# A nanobody against the putative transcriptional regulator YybR

Target, from the putative HTH-type regulator YybR of Actinomycetes: MLVLAALTESDYRFNALRRRVDGVSERMLAQTLQTLERDGLIVRTVLETIPPKVEYSLTPLGREVGSRLTDLIELIEGSMPAVLEARAEHDAR

Starting nanobody: QVQLQESGGGLVQAGGSLRLSCAASRSSSLTILTNWYRQPPGMQRELVATIWIDGVITYADSVKGRFTISRDRARNTVYLQMNSLKPEDTGVYYCNALFLNLRTLILAFYWGQGTQVTVSS

Co-folded model of the target and the binder:
Amino acid sequence: MLVLAALTESDYRFNALRRRVDGVSERMLAQTLQTLERDGLIVRTVLETIPPKVEYSLTPLGREVGSRLTDLIELIEGSMPAVLEARAEHDAR
Amino acid sequence: QVQLQESGGGLVQAGGSLRLSCAASRSSSLTILTNWYRQPPGMQRELVATIWIDGVITYADSVKGRFTISRDRARNTVYLQMNSLKPEDTGVYYCNALFLNLRTLILAFYWGQGTQVTVSS
Repeated sequence: MLVLAALTESDYRFNALRRRVDGVSERMLAQTLQTLERDGLIVRTVLETIPPKVEYSLTPLGREVGSRLTDLIELIEGSMPAVLEARAEHDAR
Repeated sequence: QVQLQESGGGLVQAGGSLRLSCAASRSSSLTILTNWYRQPPGMQRELVATIWIDGVITYADSVKGRFTISRDRARNTVYLQMNSLKPEDTGVYYCNALFLNLRTLILAFYWGQGTQVTVSS
């Protein structure tokens, strides 16, 4: 599960996003979020300062990218049997 | 690591044409979108054109009808055809692309080094 794809579902706080994106370390997720923010794909919003509450959401560009990533993931997952069959047929030629 | 290389810039008379190319190195990556930007002398970079993986294309108003973005998937190359060039089109043209690496799942923008376009009156 890609971070941007998860954010198309809803906004997330860090720990909720880490649970949604299985197998990502805290350090890796933090680095990914910094890169996405720097590249203008997400916004980091401070909801409260005491106690600190931070939420991540898509920018308009991030939503355009995220929507296409979600479509590609769904296409790949739905097409795997047909892709494997086509490769086997091609290689048998 | 994906590398982008622009080519096709040069000096041209007003009213002339140039075709810029942005070649991507081969990699295990999908190109989500490719942008052309330009930086006129003494000004900030401005977006010129975008082509998305699904074929959606957008242009800046200043170049609509004169510039055409296209791609050749077999060569991993995106083109910017620039017709009816004006002195105002002078600047360094950069390609910029968002790649998804299929092995690592890293999603990142990459920039070319730029190619100079000079339109003389």

The site is largely helical and hydrophobic, with a few charged residues. The nanobody's CDR1 sets Ile32 against target Leu69. In CDR2, Trp52 lies across target Leu61, Glu64, Val65 and Arg68, while Asp54 forms a salt bridge with that arginine. In CDR3, Leu98, Leu105 and Phe109 meet target Val65, Leu2 and Asp39, respectively.

All structures and binding effects here are computed, not measured. Numbering runs sequentially along each chain. Every swap is made in the best nanobody so far, called the parent.

1. Is swapping threonine 31 to alanine and leucine 107 to isoleucine neutral for binding? No, it is predicted to be beneficial. Position 31 makes no lasting contact either way. Ile107 still brushes target Leu4, Leu41 and Leu69, but trades Val65 for Thr35, Leu36 and Asp39. Its different branching may suit this patch, though either swap could be responsible. Both carry forward.

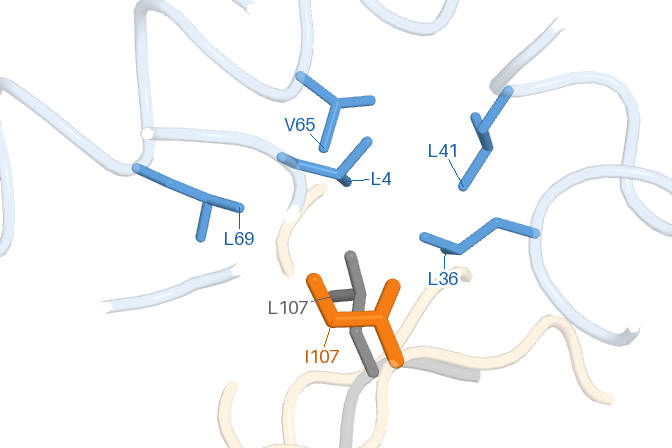
Leucine 107 to isoleucine, with the old side chain gray, the new one orange, and target Leu4, Leu36, Leu41, Val65 and Leu69 blue. Here and below, any dashes link polar atoms that lie close in one sampled model; the discussion ignores those that don't recur across predictions.

2. With isoleucine 32 to tyrosine and isoleucine 107 to phenylalanine, is binding tightened or loosened? Greatly loosened, by the look of the prediction. Both isoleucines touch target Leu69 in the parent, whereas the mutant cannot be placed reliably. Two aromatic rings may crowd that spot. The parent stays.

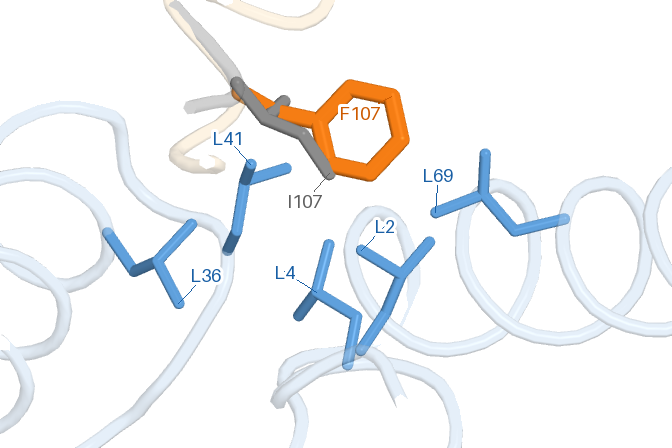
Isoleucine 107 to phenylalanine, overlaid on the parent's pose near target Leu4, Leu41 and Leu69.

3. Would a mutant with leucine 33 to isoleucine and phenylalanine 109 to leucine bind the target better or worse than the parent? Far worse, as modelled. Leu33 grazes target Val65, while Phe109 rests against target Asp39 and Leu61, with a backbone hydrogen bond to the aspartate. The mutant's contacts are uncertain, but leucine may cover too little of the ring's footprint. Neither swap is kept.

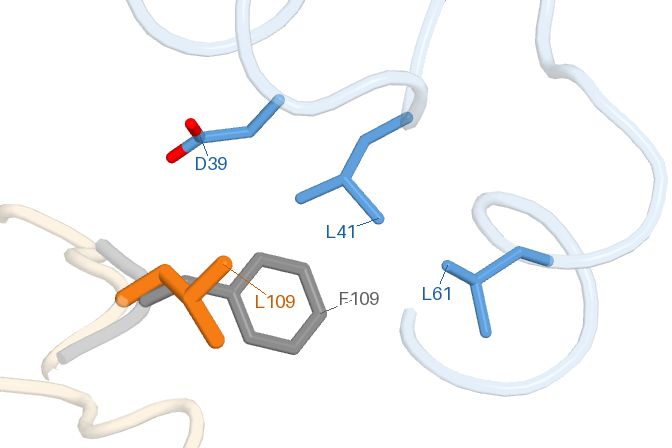
Phenylalanine 109 to leucine, overlaid on the parent's pose beside target Asp39, Leu41 and Leu61.

4. Is the effect of tryptophan 52 to leucine with isoleucine 107 to leucine positive, negative, or null? Strongly negative for predicted affinity, so the parent stands. No dependable binding mode emerges. Since the starting nanobody accommodates Leu107, suspicion falls on losing the broad tryptophan ring that spans the target helix from Leu61 to Arg68.

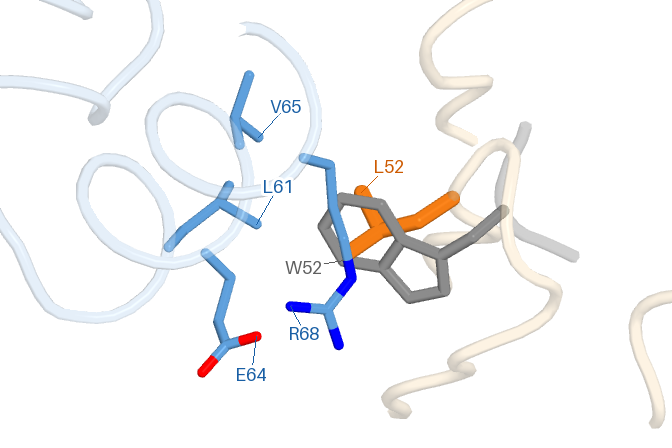
Tryptophan 52 to leucine, with target Leu61, Glu64, Val65 and Arg68.

5. Is leucine 30 to isoleucine with isoleucine 107 to leucine a neutral change? No, computed binding improves, and this mutant becomes the parent. Position 30 skims target Leu72 before and after. Leu107 resumes its original light contacts, and Phe109 no longer presses on target Leu61. These contacts do not explain the gain.

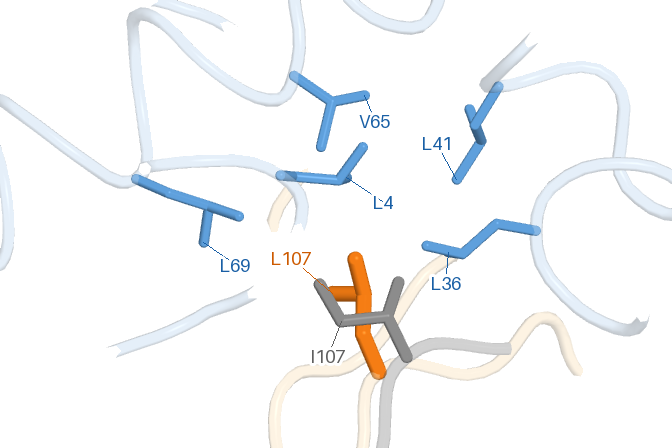
Isoleucine 107 to leucine among target Leu4, Leu36, Leu41, Val65 and Leu69.

6. Do leucine 107 to isoleucine and phenylalanine 109 to isoleucine tighten or loosen binding? They are expected to loosen it sharply, and both are dropped. The mutant's position on the target is unresolved. An earlier parent carries Ile107, so the likelier cause is replacing the flat ring against target Asp39 with a smaller, branched side chain.

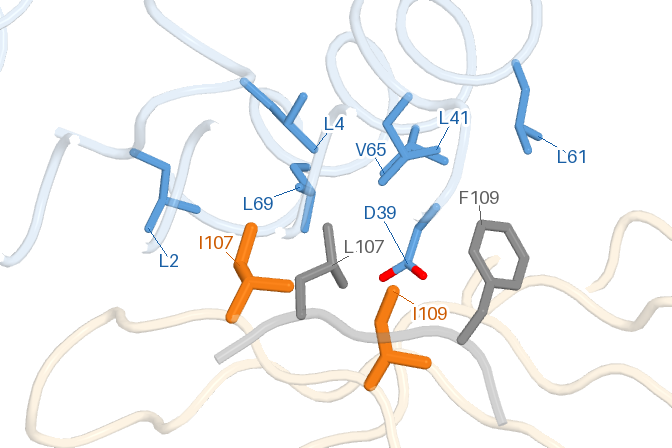
Leucine 107 and phenylalanine 109 to isoleucine, near target Leu4, Asp39, Leu41 and Leu61.

7. Would a mutant with serine 28 to aspartate and alanine 108 to glutamine bind better or worse? Neither; it is predicted to bind about the same. Neither position holds a contact before or after, which may be why the added charge and bulk are tolerated. The parent is unchanged.

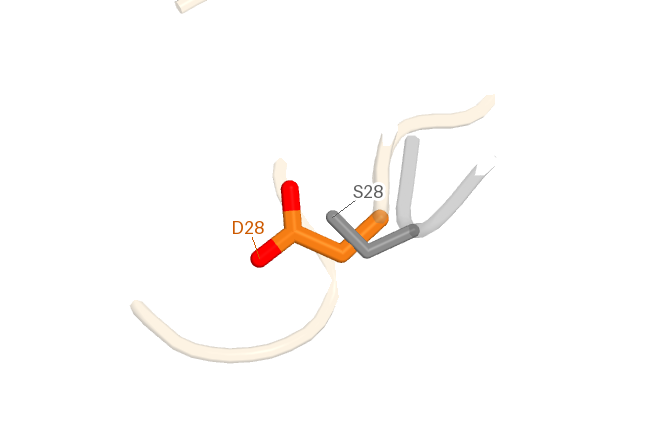
Serine 28 to aspartate, with no target residue near enough to draw.

8. Is the combined effect of tryptophan 52 to phenylalanine, leucine 98 to asparagine, leucine 107 to asparagine and phenylalanine 109 to tyrosine positive, negative, or null? Very negative for modelled affinity, and none is retained. The parent's two leucines touch hydrophobic target residues, including Val65, where polar amides would probably be costly to bury. With both aromatics also changed and no trustworthy complex, the blame cannot be divided.

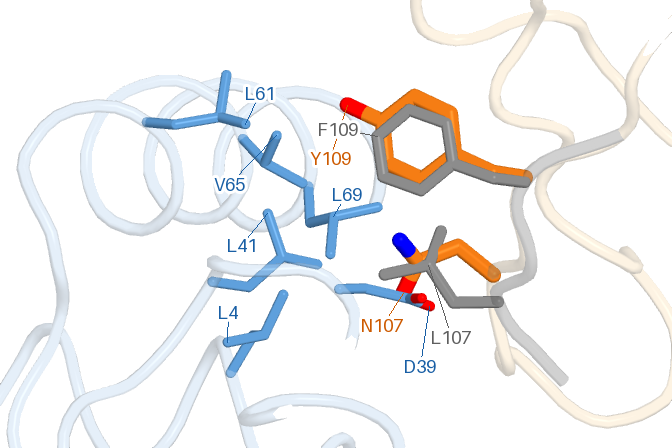
Phenylalanine 109 to tyrosine and leucine 107 to asparagine, overlaid on the parent's pose near target Leu4, Asp39 and Leu41.

9. Are tryptophan 52 to methionine and valine 56 to glutamate neutral together? No, they are highly detrimental to predicted binding. Val56 grazes target Arg68, so glutamate might pair with that charge, but no reliable structure supports this. Flexible methionine may be a poor substitute for a rigid ring on the target helix. The parent remains.

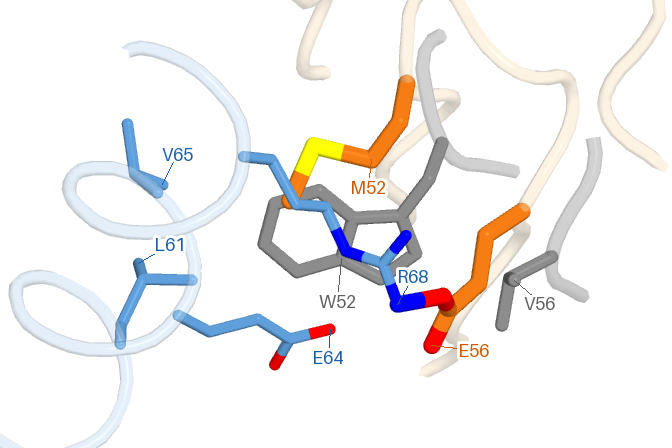
Tryptophan 52 to methionine and valine 56 to glutamate, beside target Leu61, Glu64, Val65 and Arg68.

10. With serine 29 to aspartate, tryptophan 52 to phenylalanine, phenylalanine 99 to tyrosine and leucine 105 to glycine, is binding tightened or loosened? Much loosened in the computation, and the mutant is set aside. Its placement is unclear. Ser29 and Phe99 have no stable contacts to lose, so the smaller ring at 52, or removing the side chain that meets target Leu2, seems more suspect.

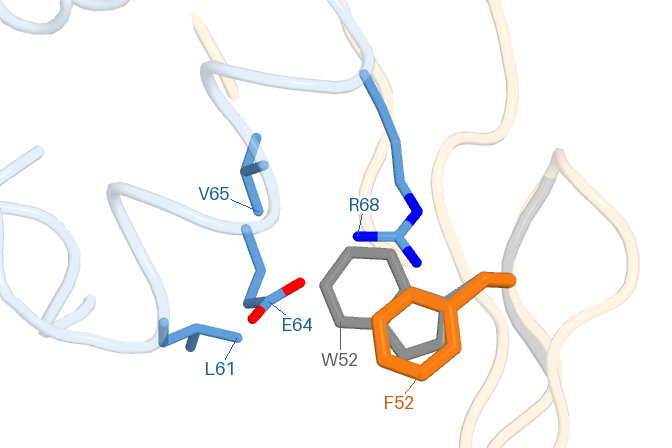
Tryptophan 52 to phenylalanine, overlaid on the parent's pose by target Leu61, Glu64, Val65 and Arg68.

11. Would a mutant with threonine 104 to leucine, leucine 105 to serine, leucine 107 to isoleucine and alanine 108 to glutamine bind better or worse? Better than the parent, by prediction, and all four swaps carry forward. Position 104 still has no lasting contact, and Ser105 only brushes target Leu2, but the nanobody's Leu100 now settles against that residue. Ile107 sits more firmly on target Leu4 and Leu69, and Gln108 newly grazes target Thr35 and Asp39. Phe109 regains target Leu61 and the backbone hydrogen bond to Asp39. CDR3 seems to fit better as a whole, with no single swap isolated.

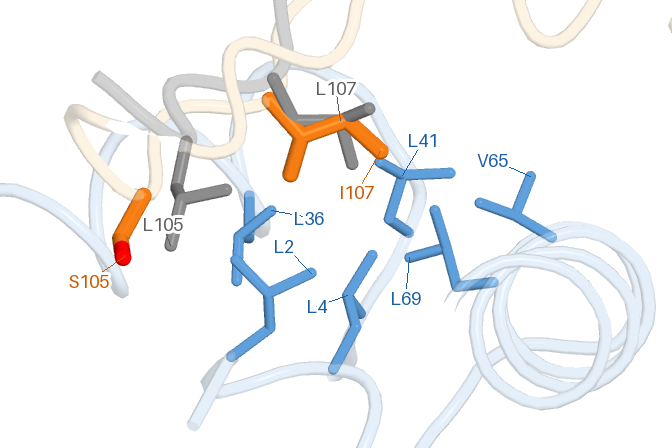
Leucine 107 to isoleucine and leucine 105 to serine, near target Leu2, Leu4 and Leu69.

12. Do tryptophan 52 to phenylalanine, phenylalanine 99 to tyrosine, leucine 102 to proline and serine 105 to glycine affect affinity positively, negatively, or not at all? Very negatively, as computed, so the parent holds. Leu102 and Ser105 lightly touch target Ile76 and Leu2, respectively; their replacements cannot be located with confidence. Proline and glycine could disturb the loop's shape, on top of any cost of shrinking Trp52.

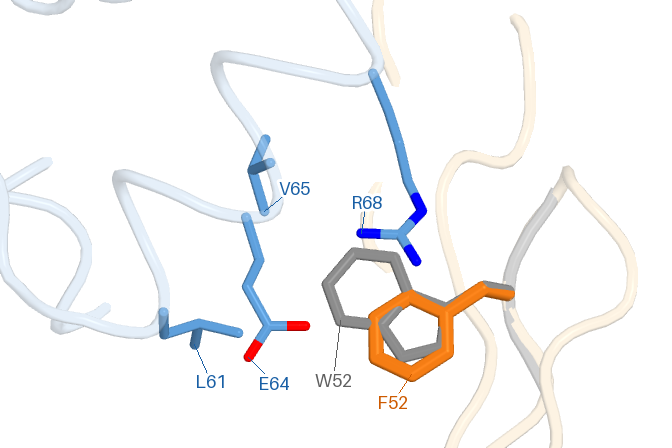
Tryptophan 52 to phenylalanine, superimposed on the parent's pose with target Leu61, Glu64, Val65 and Arg68.

13. Is swapping tryptophan 52 to tyrosine and aspartate 54 to tyrosine neutral? No, it severely harms predicted binding and is discarded. Both original residues lean on target Arg68. The new arrangement is uncertain, but uncharged tyrosine cannot replace the salt bridge, which plausibly contributes.

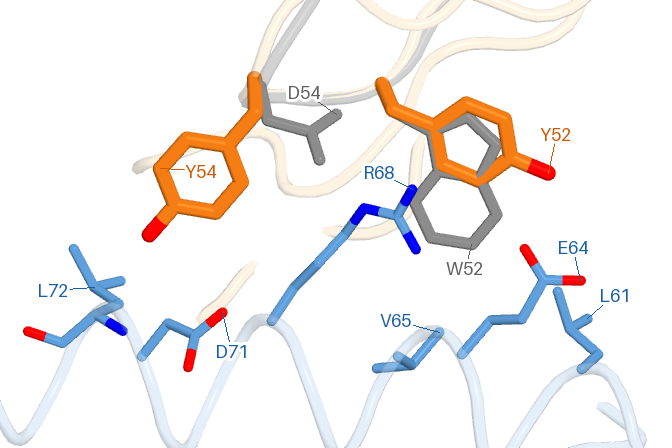
Tryptophan 52 and aspartate 54 to tyrosine, overlaid on the parent's pose near target Val65, Arg68 and Asp71.

14. With serine 29 to aspartate and tryptophan 52 to phenylalanine, does binding tighten or loosen? It loosens greatly in the model, leaving no convincing complex. Ser29 makes no steady contact, so even an aromatic substitute for Trp52 may cover the target helix too poorly, although harm from the new charge is not excluded. The parent stays.

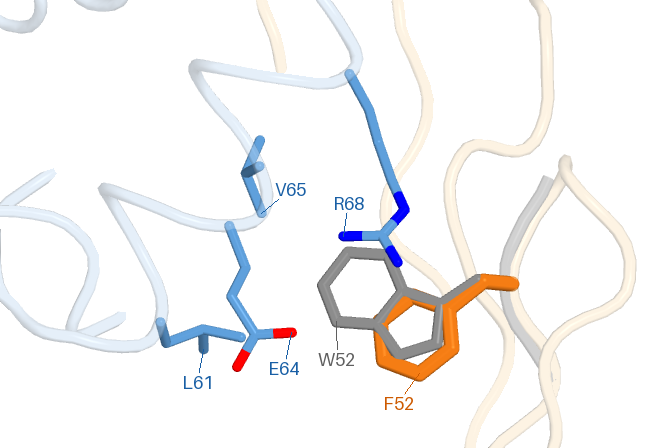
Tryptophan 52 to phenylalanine, placed in the parent's pose beside target Leu61, Glu64, Val65 and Arg68.

15. Would a mutant with isoleucine 32 to threonine and aspartate 54 to tyrosine bind better or worse? Far worse than the parent, the prediction says, and it is not kept. Despite retaining Trp52, it finds no clear position. Less hydrophobic cover for target Leu69, the missing salt bridge to target Arg68, or both could account for this.

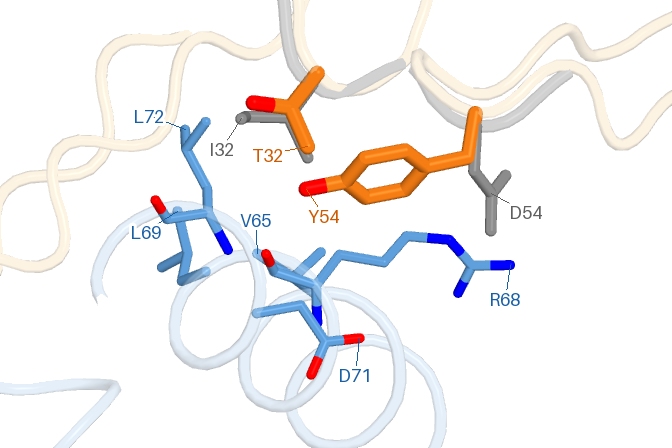
Aspartate 54 to tyrosine and isoleucine 32 to threonine, overlaid on the parent's pose near target Arg68 and Leu69.

16. Is the effect of aspartate 54 to glutamine, leucine 98 to isoleucine, leucine 100 to proline and phenylalanine 109 to asparagine positive, negative, or null? Strongly negative for computed affinity, so none is adopted. In order, the original residues engage target Arg68, Leu41 with Val65, Leu2, and Asp39 with Leu61. The new contacts are unknown, and lost charge, poorer packing or a constrained backbone could each matter.

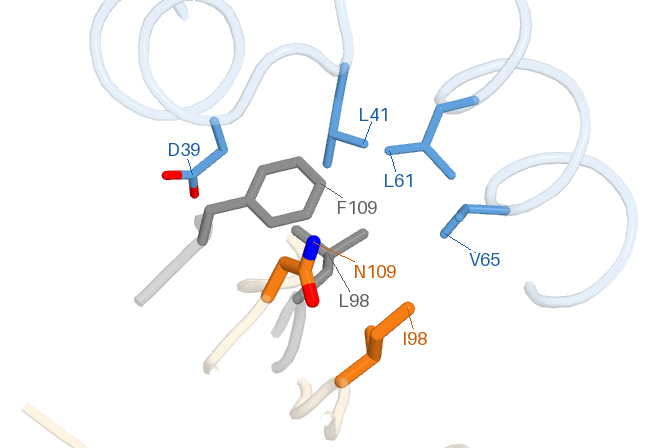
Phenylalanine 109 to asparagine and leucine 98 to isoleucine, with target Asp39, Leu41, Leu61 and Val65.

The best design overall is mutant 11, predicted to bind far better than the start and with a confidently modelled interface: QVQLQESGGGLVQAGGSLRLSCAASRSSSIAILTNWYRQPPGMQRELVATIWIDGVITYADSVKGRFTISRDRARNTVYLQMNSLKPEDTGVYYCNALFLNLRLSIIQFYWGQGTQVTVSS

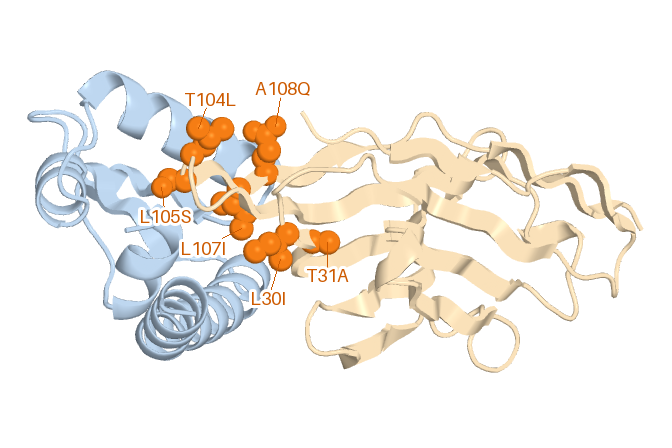
The final complex, with the target pale blue, the nanobody pale orange, and side chains that differ from the start as orange spheres.

What does this target want from a binder? The predictions favor tryptophan at 52 across the target helix, aspartate at 54 paired with target Arg68, and phenylalanine at 109 against target Asp39 and Leu61. Around these they favor medium-sized aliphatic side chains: Ile30, Ile32 and Ile53 on target Leu72, Leu69 and Arg68, respectively, Leu98 on target Leu41 and Val65, and Leu100 on target Leu2. Position 107, facing target Leu4 and Leu69, accepts leucine or isoleucine, with isoleucine in the best design.

The predictions disfavor mutants that replace Trp52 or Phe109, even with other aromatics, remove the charge at 54, put aromatic or polar side chains at 32 or 107, or bring proline or glycine into CDR3. Because every mutant combines swaps, each of these preferences is an inference.